# A nanobody against a Burkholderia DUF1064 protein

The starting design is a nanobody that brings all three CDR loops against one face of its target, a DUF1064 domain-containing protein from Burkholderia. Residues are numbered sequentially along each chain, with no antibody scheme.

Target, possibly one domain of the full protein: RSRWFHLIQLQAAGVIRNLQLQVPFVLTDRKQRDDGTWERASKYVADFVYIDVATGKQVVEDVKSAATRKNRTYIQKRKQMLEKYDITIKEV

Starting nanobody: EVQLVESGGGLVQAGGSLGLSCSASGLLFSFSEMGWYRQAPGKQREFVARIKANGKIDYADTVKGRFTISRDNAKNTVYLQMNSLKPEDTAVYYCSSIDPSGETYWGQGTLVTVSS

Predicted complex (target, then binder):
């Protein structure tokens, strides 16, 4: 049932290519606060990024349970991925 | 390995036009911000244009209305169309990239010379 194992098989079959794991996407850059301290960058780390060979398009994929899809932190990051990168995350 | 390779530089008369291109390899191109900077002799490198992954575009005030940045994600290529060129546009033009992890990459540059 491992999604990683399934994606490896799809790549071996030539259905996808350039499979990458745990790919970070910066959502907000670090920024200095008024008191001189720093706000850390925020990131979304995608489970998988690959190219769909049939379409030539890059796909950002993440394995999410129904409960995790409703998590407020995830929802905020999902929205930021769309706004900053024009990426609709494929949720599996 | 990330590589950015500029092409299209050359000599052009004032008032003329020139198109630059930059081919990228080794990066998540469609998710990267692409841009152009230039450096004239004896001056600091300056921002010209950028096109973000979401398609938003910024230009330096000195080139607005004359230059157009675009990208072709299928070809991993970013372009700079330069119209109404002036001698002040003479510089080495550099392609830049910021990938999703925040890393910045630079090309080797292509020389543009605008004669009066």
């Amino acid at each position: 049932r491992s999604r990683w194992f399934h994606l490896i098989q799809l790549q071996a079959a030539g259905v996808i290519r350039n499979l990458q794991l745990q790919v970070p996407f910066v959502l907000t850059d670090r920024k200095q606060r008024d008191d001189g301290t720093w706000e850390r960058a925020s990131k979304y780390v995608a489970d998988f990024v690959y190219i769909d060979v049939a379409t030539g398009k890059q796909v950002v994929e993440d394995v999410k349970s129904a409960a995790t899809r409703k998590n407020r932190t995830y929802i905020q990051k999902r929205k930021q991925m769309l706004e900053k990168y024009d990426i609709t995350i494929k949720e599996v | 390995e990330v590589q950015l390779v500029e092409s299209g530089g050359g000599l052009v008369q004032a008032g003329g036009s020139l198109g630059l291109s930059c081919s990228a390899s080794g990066l998540l191109f469609s998710f990267s911000e692409m841009g152009w900077y230039r450096q004239a002799p004896g001056k600091q490198r300056e921002f010209v244009a950028r096109i973000k992954a979401n398609g938003k575009i910024d230009y330096a005030d000195t080139v607005k209305g004359r230059f157009t940045i675009s990208r072709d994600n299928a070809k991993n290529t970013v372009y700079l169309q330069m119209n109404s060129l002036k001698p002040e546009d003479t510089a080495v033009y550099y392609c830049s990239s910021i990938d999703p992890s925040g890393e910045t990459y630079w090309g080797q540059g292509t020389l543009v010379t605008v004669s009066s």

In CDR1, Phe31 lies against a largely hydrophobic patch formed by the target's Phe25, Gln58, Val60 and Ile87, while Ser30 hydrogen bonds to Gln58. CDR2 meets the end of a target helix, with Ala53 against Tyr85 and Asn54 resting on Lys84 and hydrogen bonding to the Glu83 backbone. In CDR3, Pro100 sits on the target's Phe25 and makes a backbone-to-backbone hydrogen bond with Val26, in a strand.

All the structures and effects here come from computational assessment of the interface, with no experiment behind them. Each mutant is built on and compared with the parent, the best design at that point.

## The loops around the central patch

The first mutant changes the nanobody's Leu28 to Asn and Gly102 to Val. Leu28 brushes the target's Gln20, Val23, Val49 and Gln58, and Gly102 grazes Val26. The result is a large predicted loss, with no reliable placement on the target. Asn gives up a greasy side chain and Val adds bulk where there was none, so either could be responsible.

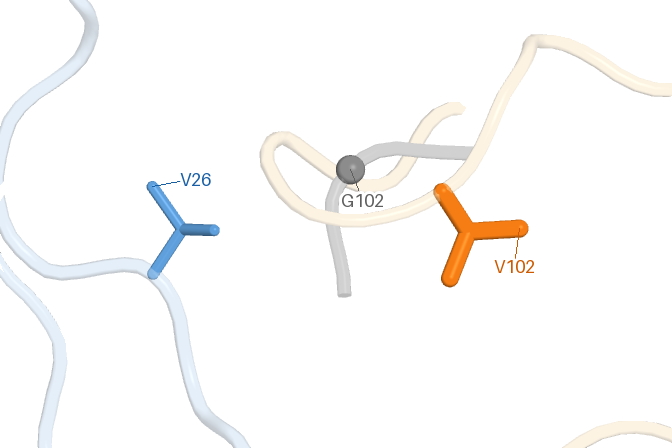
Gly102 to Val near the target's Val26, laid onto the parent's pose, with the old side chain gray, the new one orange and target residues blue. Only one of the repeated predictions is pictured each time, with dashes for its possible hydrogen bonds; a bond that most other predictions lack is treated as absent in the text.

Lys56 to Gln alters a CDR2 residue that has no persistent contact with the target. The mutant scores about level with the parent, which is retained. Gln finds no steady partner either, so the charge at this position seems to matter little in this design.

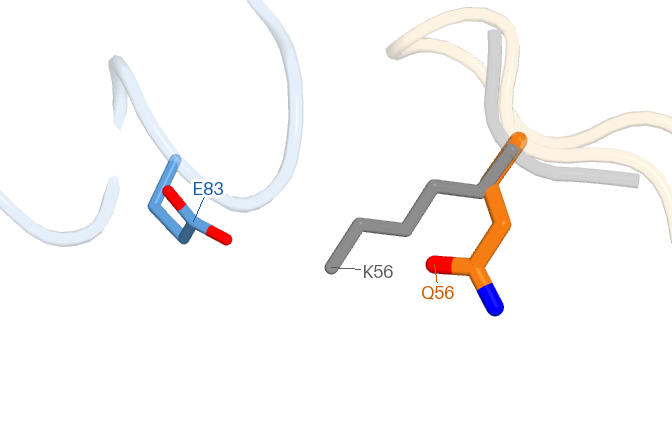
Lys56 to Gln, with the target's Glu83.

Next, Phe29 to Leu is paired with Ala53 to Gly. Phe29 only skims the target's Gln58, whereas Ala53 presses against Tyr85. This mutant ranks far lower and has no dependable pose. Gly removes the methyl group that meets the tyrosine and loosens the backbone, while Phe29 may support CDR1 from within; the pairing cannot separate these possibilities.

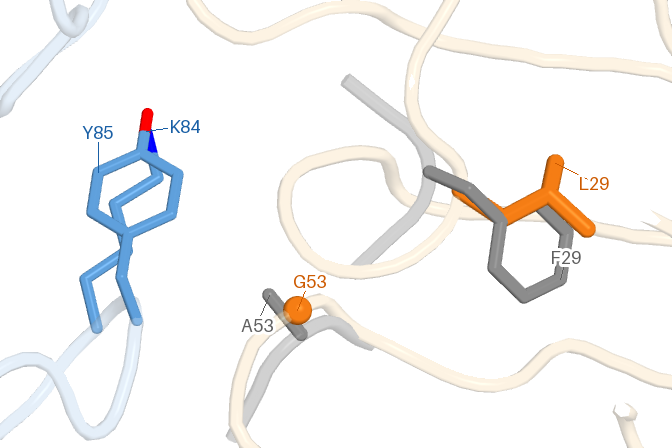
Ala53 to Gly and Phe29 to Leu, with the target's Lys84 and Tyr85.

Leu28 to Gln and Phe31 to Leu together change CDR1's light contact around the target's Val23 and Val49 and its firmer one on the Phe25 patch. The predicted effect is strongly negative, and the binding mode becomes uncertain. Both mutants with a polar amide at position 28 have now fared badly, which casts suspicion on it, though each carries a second edit.

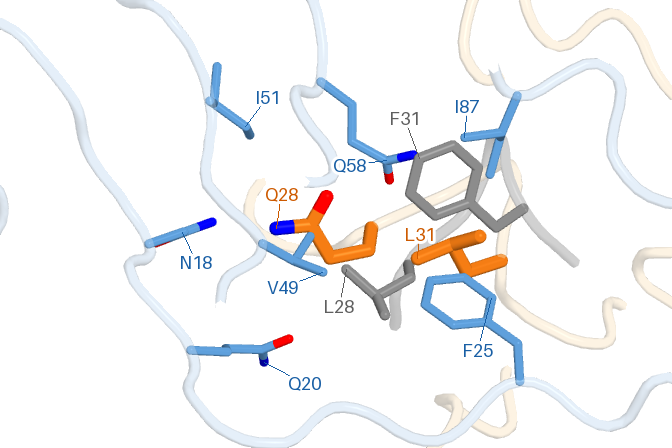
Phe31 to Leu and Leu28 to Gln, with target residues including Gln20, Phe25, Val49, Gln58 and Ile87.

## CDR1 beside the target's Gln58

Ser30 to Arg replaces the small residue that hydrogen bonds to the target's Gln58. This edit is predicted to strengthen binding, and the mutant becomes the parent. Arg30 hydrogen bonds to the backbone of the target's Tyr85 and Asp86, where the helix gives way to a loop. Backbone carbonyls are good partners for a guanidinium group, and arginine's length probably lets it reach acceptors that serine cannot.

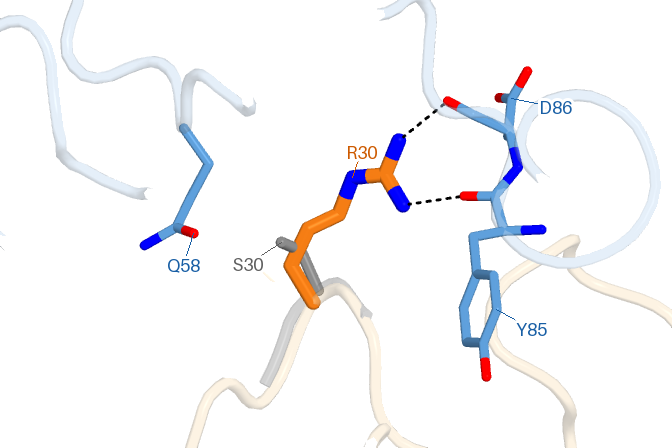
Ser30 to Arg, with the target's Gln58, Tyr85 and Asp86.

Phe31 to Leu now comes with Ser101 to Ala. Phe31 covers the target's Phe25, Gln58, Val60 and Ile87, and Ser101 lightly touches Pro24 and Val26. The mutant scores above the parent, and both edits are carried forward. Leu31 keeps all of those partners except Val60, while Ala101 makes the same glancing contacts as serine. The contacts do not explain the gain, and neither edit can claim it alone. Leu is evidently acceptable here, which points further toward Gln28 in the earlier pairing, although the parent has changed since.

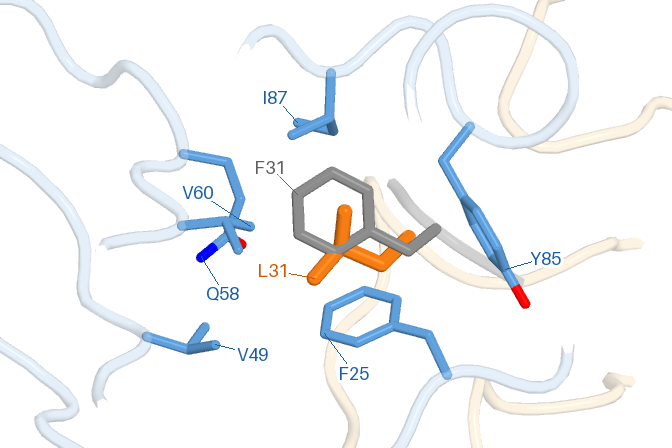
Phe31 to Leu, with the target's Phe25, Val49, Gln58, Val60, Tyr85 and Ile87.

## CDR3 and CDR1 along the target's strands

Gly102 to Ala adds a single methyl group to the CDR3 residue that grazes the target's Val26. The mutant scores far below the parent and cannot be placed with confidence. So slight a contact hardly accounts for this. More likely the loop favors a backbone conformation that comes easily only to glycine.

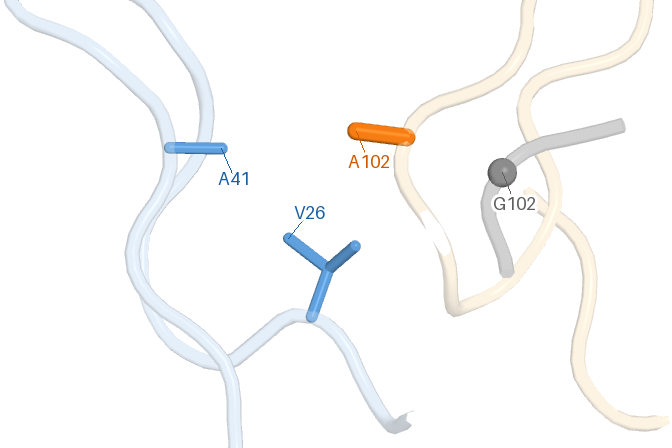
Gly102 to Ala, with the target's Val26 and Ala41.

Pro100 to Phe changes the residue that sits on the target's Phe25 and pairs its backbone with Val26. It is predicted to weaken binding greatly, and no convincing pose emerges. An aromatic ring might seem a natural partner for Phe25, but proline already offers a compact nonpolar surface, and it probably also holds the backbone in position for the hydrogen bond.

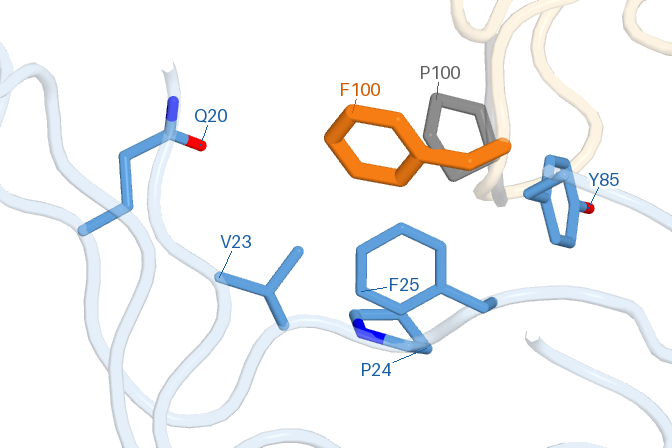
Pro100 to Phe, with the target's Gln20, Val23, Pro24, Phe25 and Tyr85.

Back in CDR1, Leu28 to Tyr replaces a side chain that, in the current parent, rests against the target's Gln20. A large predicted loss follows, with the nanobody's position left unresolved. This edit stands alone, so position 28 is sensitive in its own right. Taken with the Asn and Gln mutants, it suggests a preference for a medium-sized aliphatic side chain.

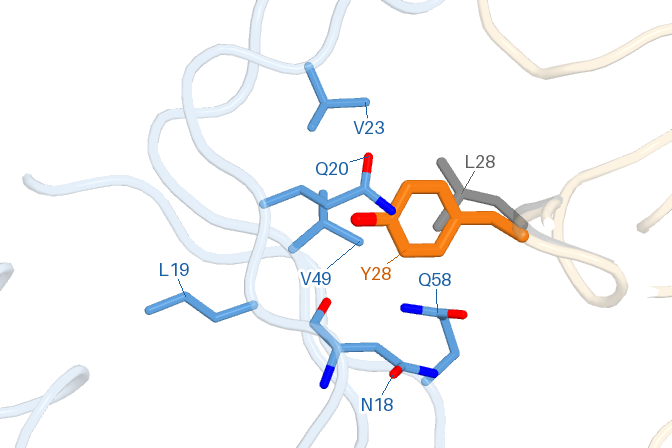
Leu28 to Tyr, laid onto the parent's pose, with target residues including Gln20, Val23, Val49 and Gln58.

Gly102 to His puts a polar ring at the point where CDR3 skirts the target's Val26. The mutant ranks much lower, without a trustworthy pose. His is chemically quite unlike Ala or Val, so the common problem is probably the loss of glycine itself.

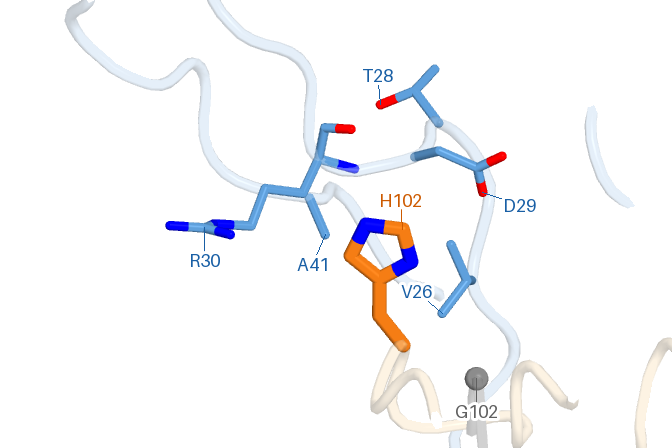
Gly102 to His, with the target's Val26, Thr28, Asp29, Arg30 and Ala41.

Pro100 to Gln and Gly102 to Ala are then combined, altering both the contact with the target's Phe25 and Val26 and the faint touch on Val26 beside it. The predicted effect is strongly negative, although this time there is a pose to inspect. Gln100 keeps proline's contacts, lies against the target's Tyr85, and adds hydrogen bonds to Tyr85 and the Pro24 backbone. Ala101 settles onto Pro24, and Ala102 still grazes Val26.

Across the interface, however, the nanobody's Arg30 and Leu31 both come away from Gln58, and Arg30 loses its bond to the Asp86 backbone. The altered CDR3 seems to gain its contacts at CDR1's expense, so new hydrogen bonds are not enough to make a better design.

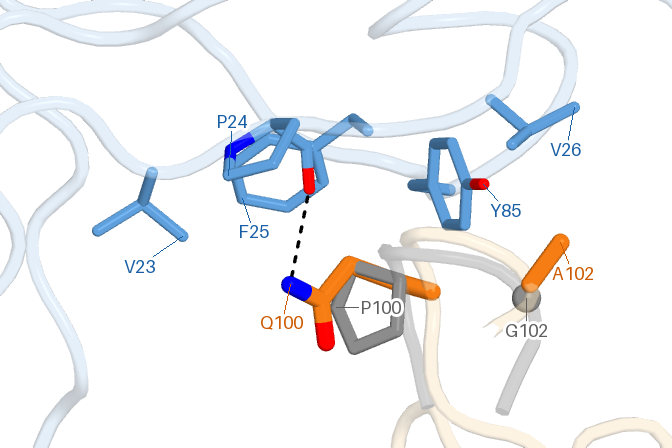
Pro100 to Gln and Gly102 to Ala, with the target's Val23, Pro24, Phe25, Val26 and Tyr85.

## Positions 31 and 101, on either side of the target's Phe25

Leu31 to Phe is combined with Ala101 to Thr. Leu31 nestles against the target's Phe25, Gln58 and Ile87, and Ala101 just reaches Pro24 and Val26. This mutant falls far below the parent and has no well-defined pose. Since earlier parents accommodate Phe31, the beta-branched Thr101 is the likelier cause, though it is not tested alone.

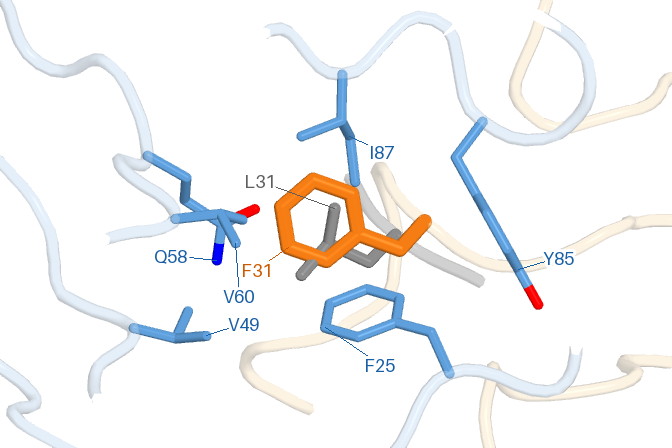
Leu31 to Phe, with the target's Phe25, Val49, Gln58, Val60, Tyr85 and Ile87.

At the same two contacts, the next mutant changes Leu31 to His and Ala101 to Tyr. The predicted loss is again large, and the placement unreliable. His brings polar nitrogens to a mostly nonpolar patch, and Tyr may be too bulky beside the target's strand. Either could be enough.

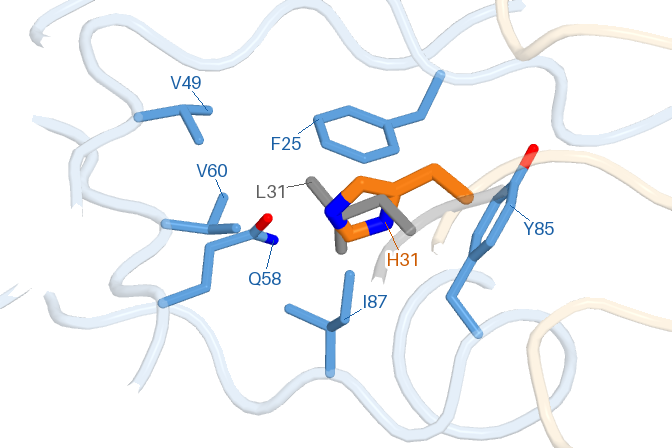
Leu31 to His, with the target's Phe25, Val49, Gln58, Val60, Tyr85 and Ile87.

## The target's helix end and the neighboring Phe25 patch

Gly55 to Arg gives a side chain to a CDR2 position with no lasting target contact. The mutant ranks higher and takes over as the parent. Arg55 forms a salt bridge with the target's Asp86, whose backbone is already engaged by the nanobody's Arg30. The gain plausibly comes from extending the interface to a charged group at its edge.

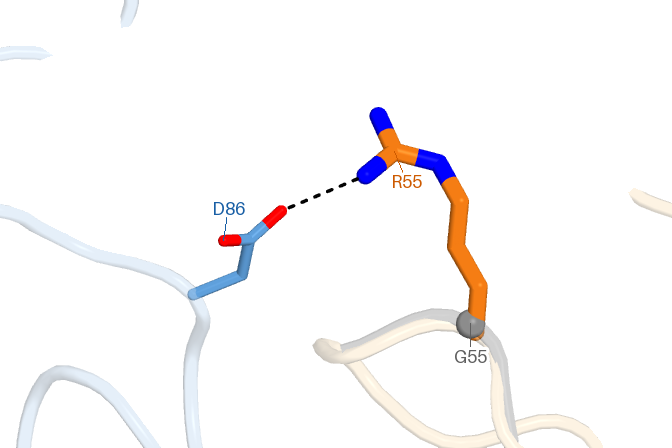
Gly55 to Arg, with the target's Asp86.

Pro100 to Tyr revisits the CDR3 residue that meets the target's Phe25 and the Val26 backbone. The edit is predicted to weaken binding severely, and the pose is no longer secure. With Phe, Tyr and, in a double mutant, Gln all faring poorly, proline's compact, constrained ring looks like the feature that matters.

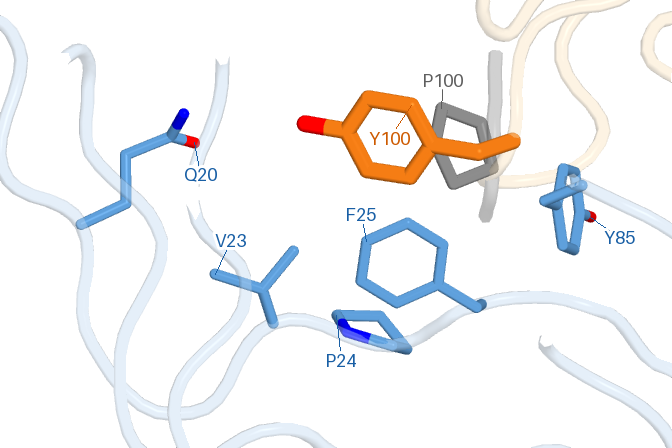
Pro100 to Tyr, with the target's Gln20, Val23, Pro24, Phe25 and Tyr85.

Leu31 to Val and Pro100 to Phe change two residues that share the target's Phe25, with Leu31 also contacting Gln58 and Ile87 and Pro100 bonding to Val26. The mutant scores far below the parent and lacks a credible pose. Phe100 was already very costly alone, so this says little about Val31.

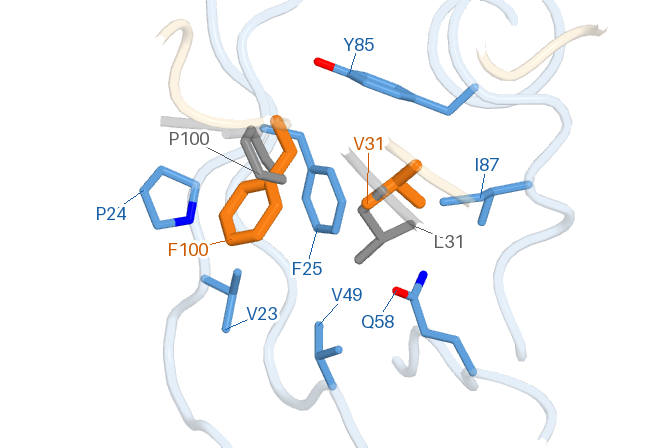
Pro100 to Phe and Leu31 to Val, with target residues including Pro24, Phe25, Gln58, Tyr85 and Ile87.

Arg30 to Ser restores the starting residue where arginine lies along the target's Gln58 and bonds to the backbone of Tyr85 and Asp86. The predicted effect is negative. Ser30 recovers its hydrogen bond to Gln58 but makes neither backbone bond, which supports the idea that arginine's reach still counts with Arg55 present.

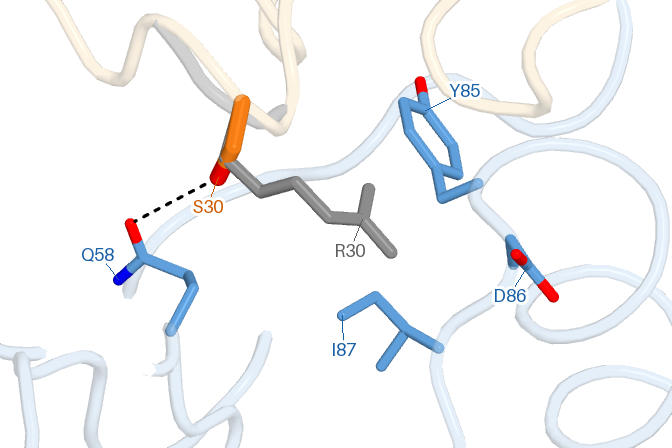
Arg30 to Ser, with the target's Gln58, Tyr85, Asp86 and Ile87.

Leu31 to Val is also tried with Asn54 to Met. Leu31 contacts the target's Phe25, Gln58 and Ile87, while Asn54 leans on Lys84 and hydrogen bonds to the Glu83 backbone. The mutant ranks far lower, with no settled pose. Val may be too short to fill the patch, and Met lacks asparagine's hydrogen-bonding amide, but the blame cannot be assigned to either alone.

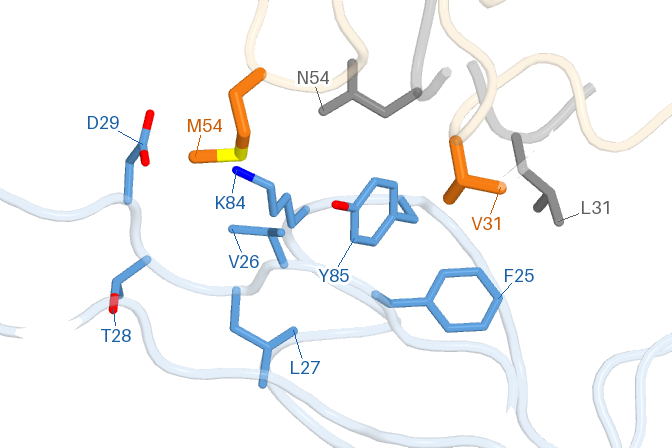
Leu31 to Val and Asn54 to Met, with target residues including Phe25, Val26, Lys84 and Tyr85.

## The whole interface

The best design carries Ser30 to Arg, Phe31 to Leu, Gly55 to Arg and Ser101 to Ala. It ranks far above the start, and its interface is predicted with confidence.

Final nanobody: EVQLVESGGGLVQAGGSLGLSCSASGLLFRLSEMGWYRQAPGKQREFVARIKANRKIDYADTVKGRFTISRDNAKNTVYLQMNSLKPEDTAVYYCSSIDPAGETYWGQGTLVTVSS

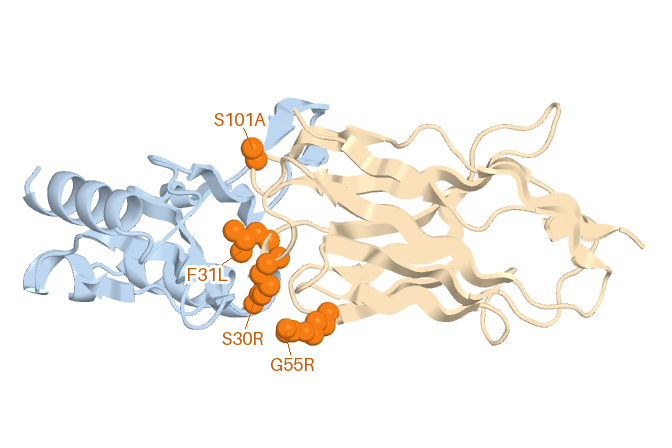
The final complex, with the target pale blue, the nanobody pale orange and the side chains that differ from the start as orange spheres.

The predictions favor a nonpolar center on the target's Phe25, covered by the nanobody's Leu31 and Pro100, with the backbone of position 100 paired to Val26. Position 31 appears to need a fairly large hydrophobic side chain, Leu or Phe. Around this center they favor keeping Leu28, Gly102 and a small residue at 101, even though their contacts are modest.

At the target's helix end, the predictions favor long, positively charged side chains: Arg30 for the backbone of Tyr85 and Asp86, and Arg55 for the Asp86 carboxylate. Lys56 also forms a salt bridge with the target's Glu83 in the final model, although replacing it made little difference in the starting design. Small Ala53 against Tyr85 and polar Asn54 at Glu83 and Lys84 complete this side, but were changed only in double mutants.

The clearest things to avoid, by these predictions, are an aromatic ring at the nanobody's position 100, Tyr at 28 and a side chain at 102. Polar residues at 28 or 31, Val at 31, and Thr or Tyr at 101 also look unfavorable, on the weaker evidence of paired edits.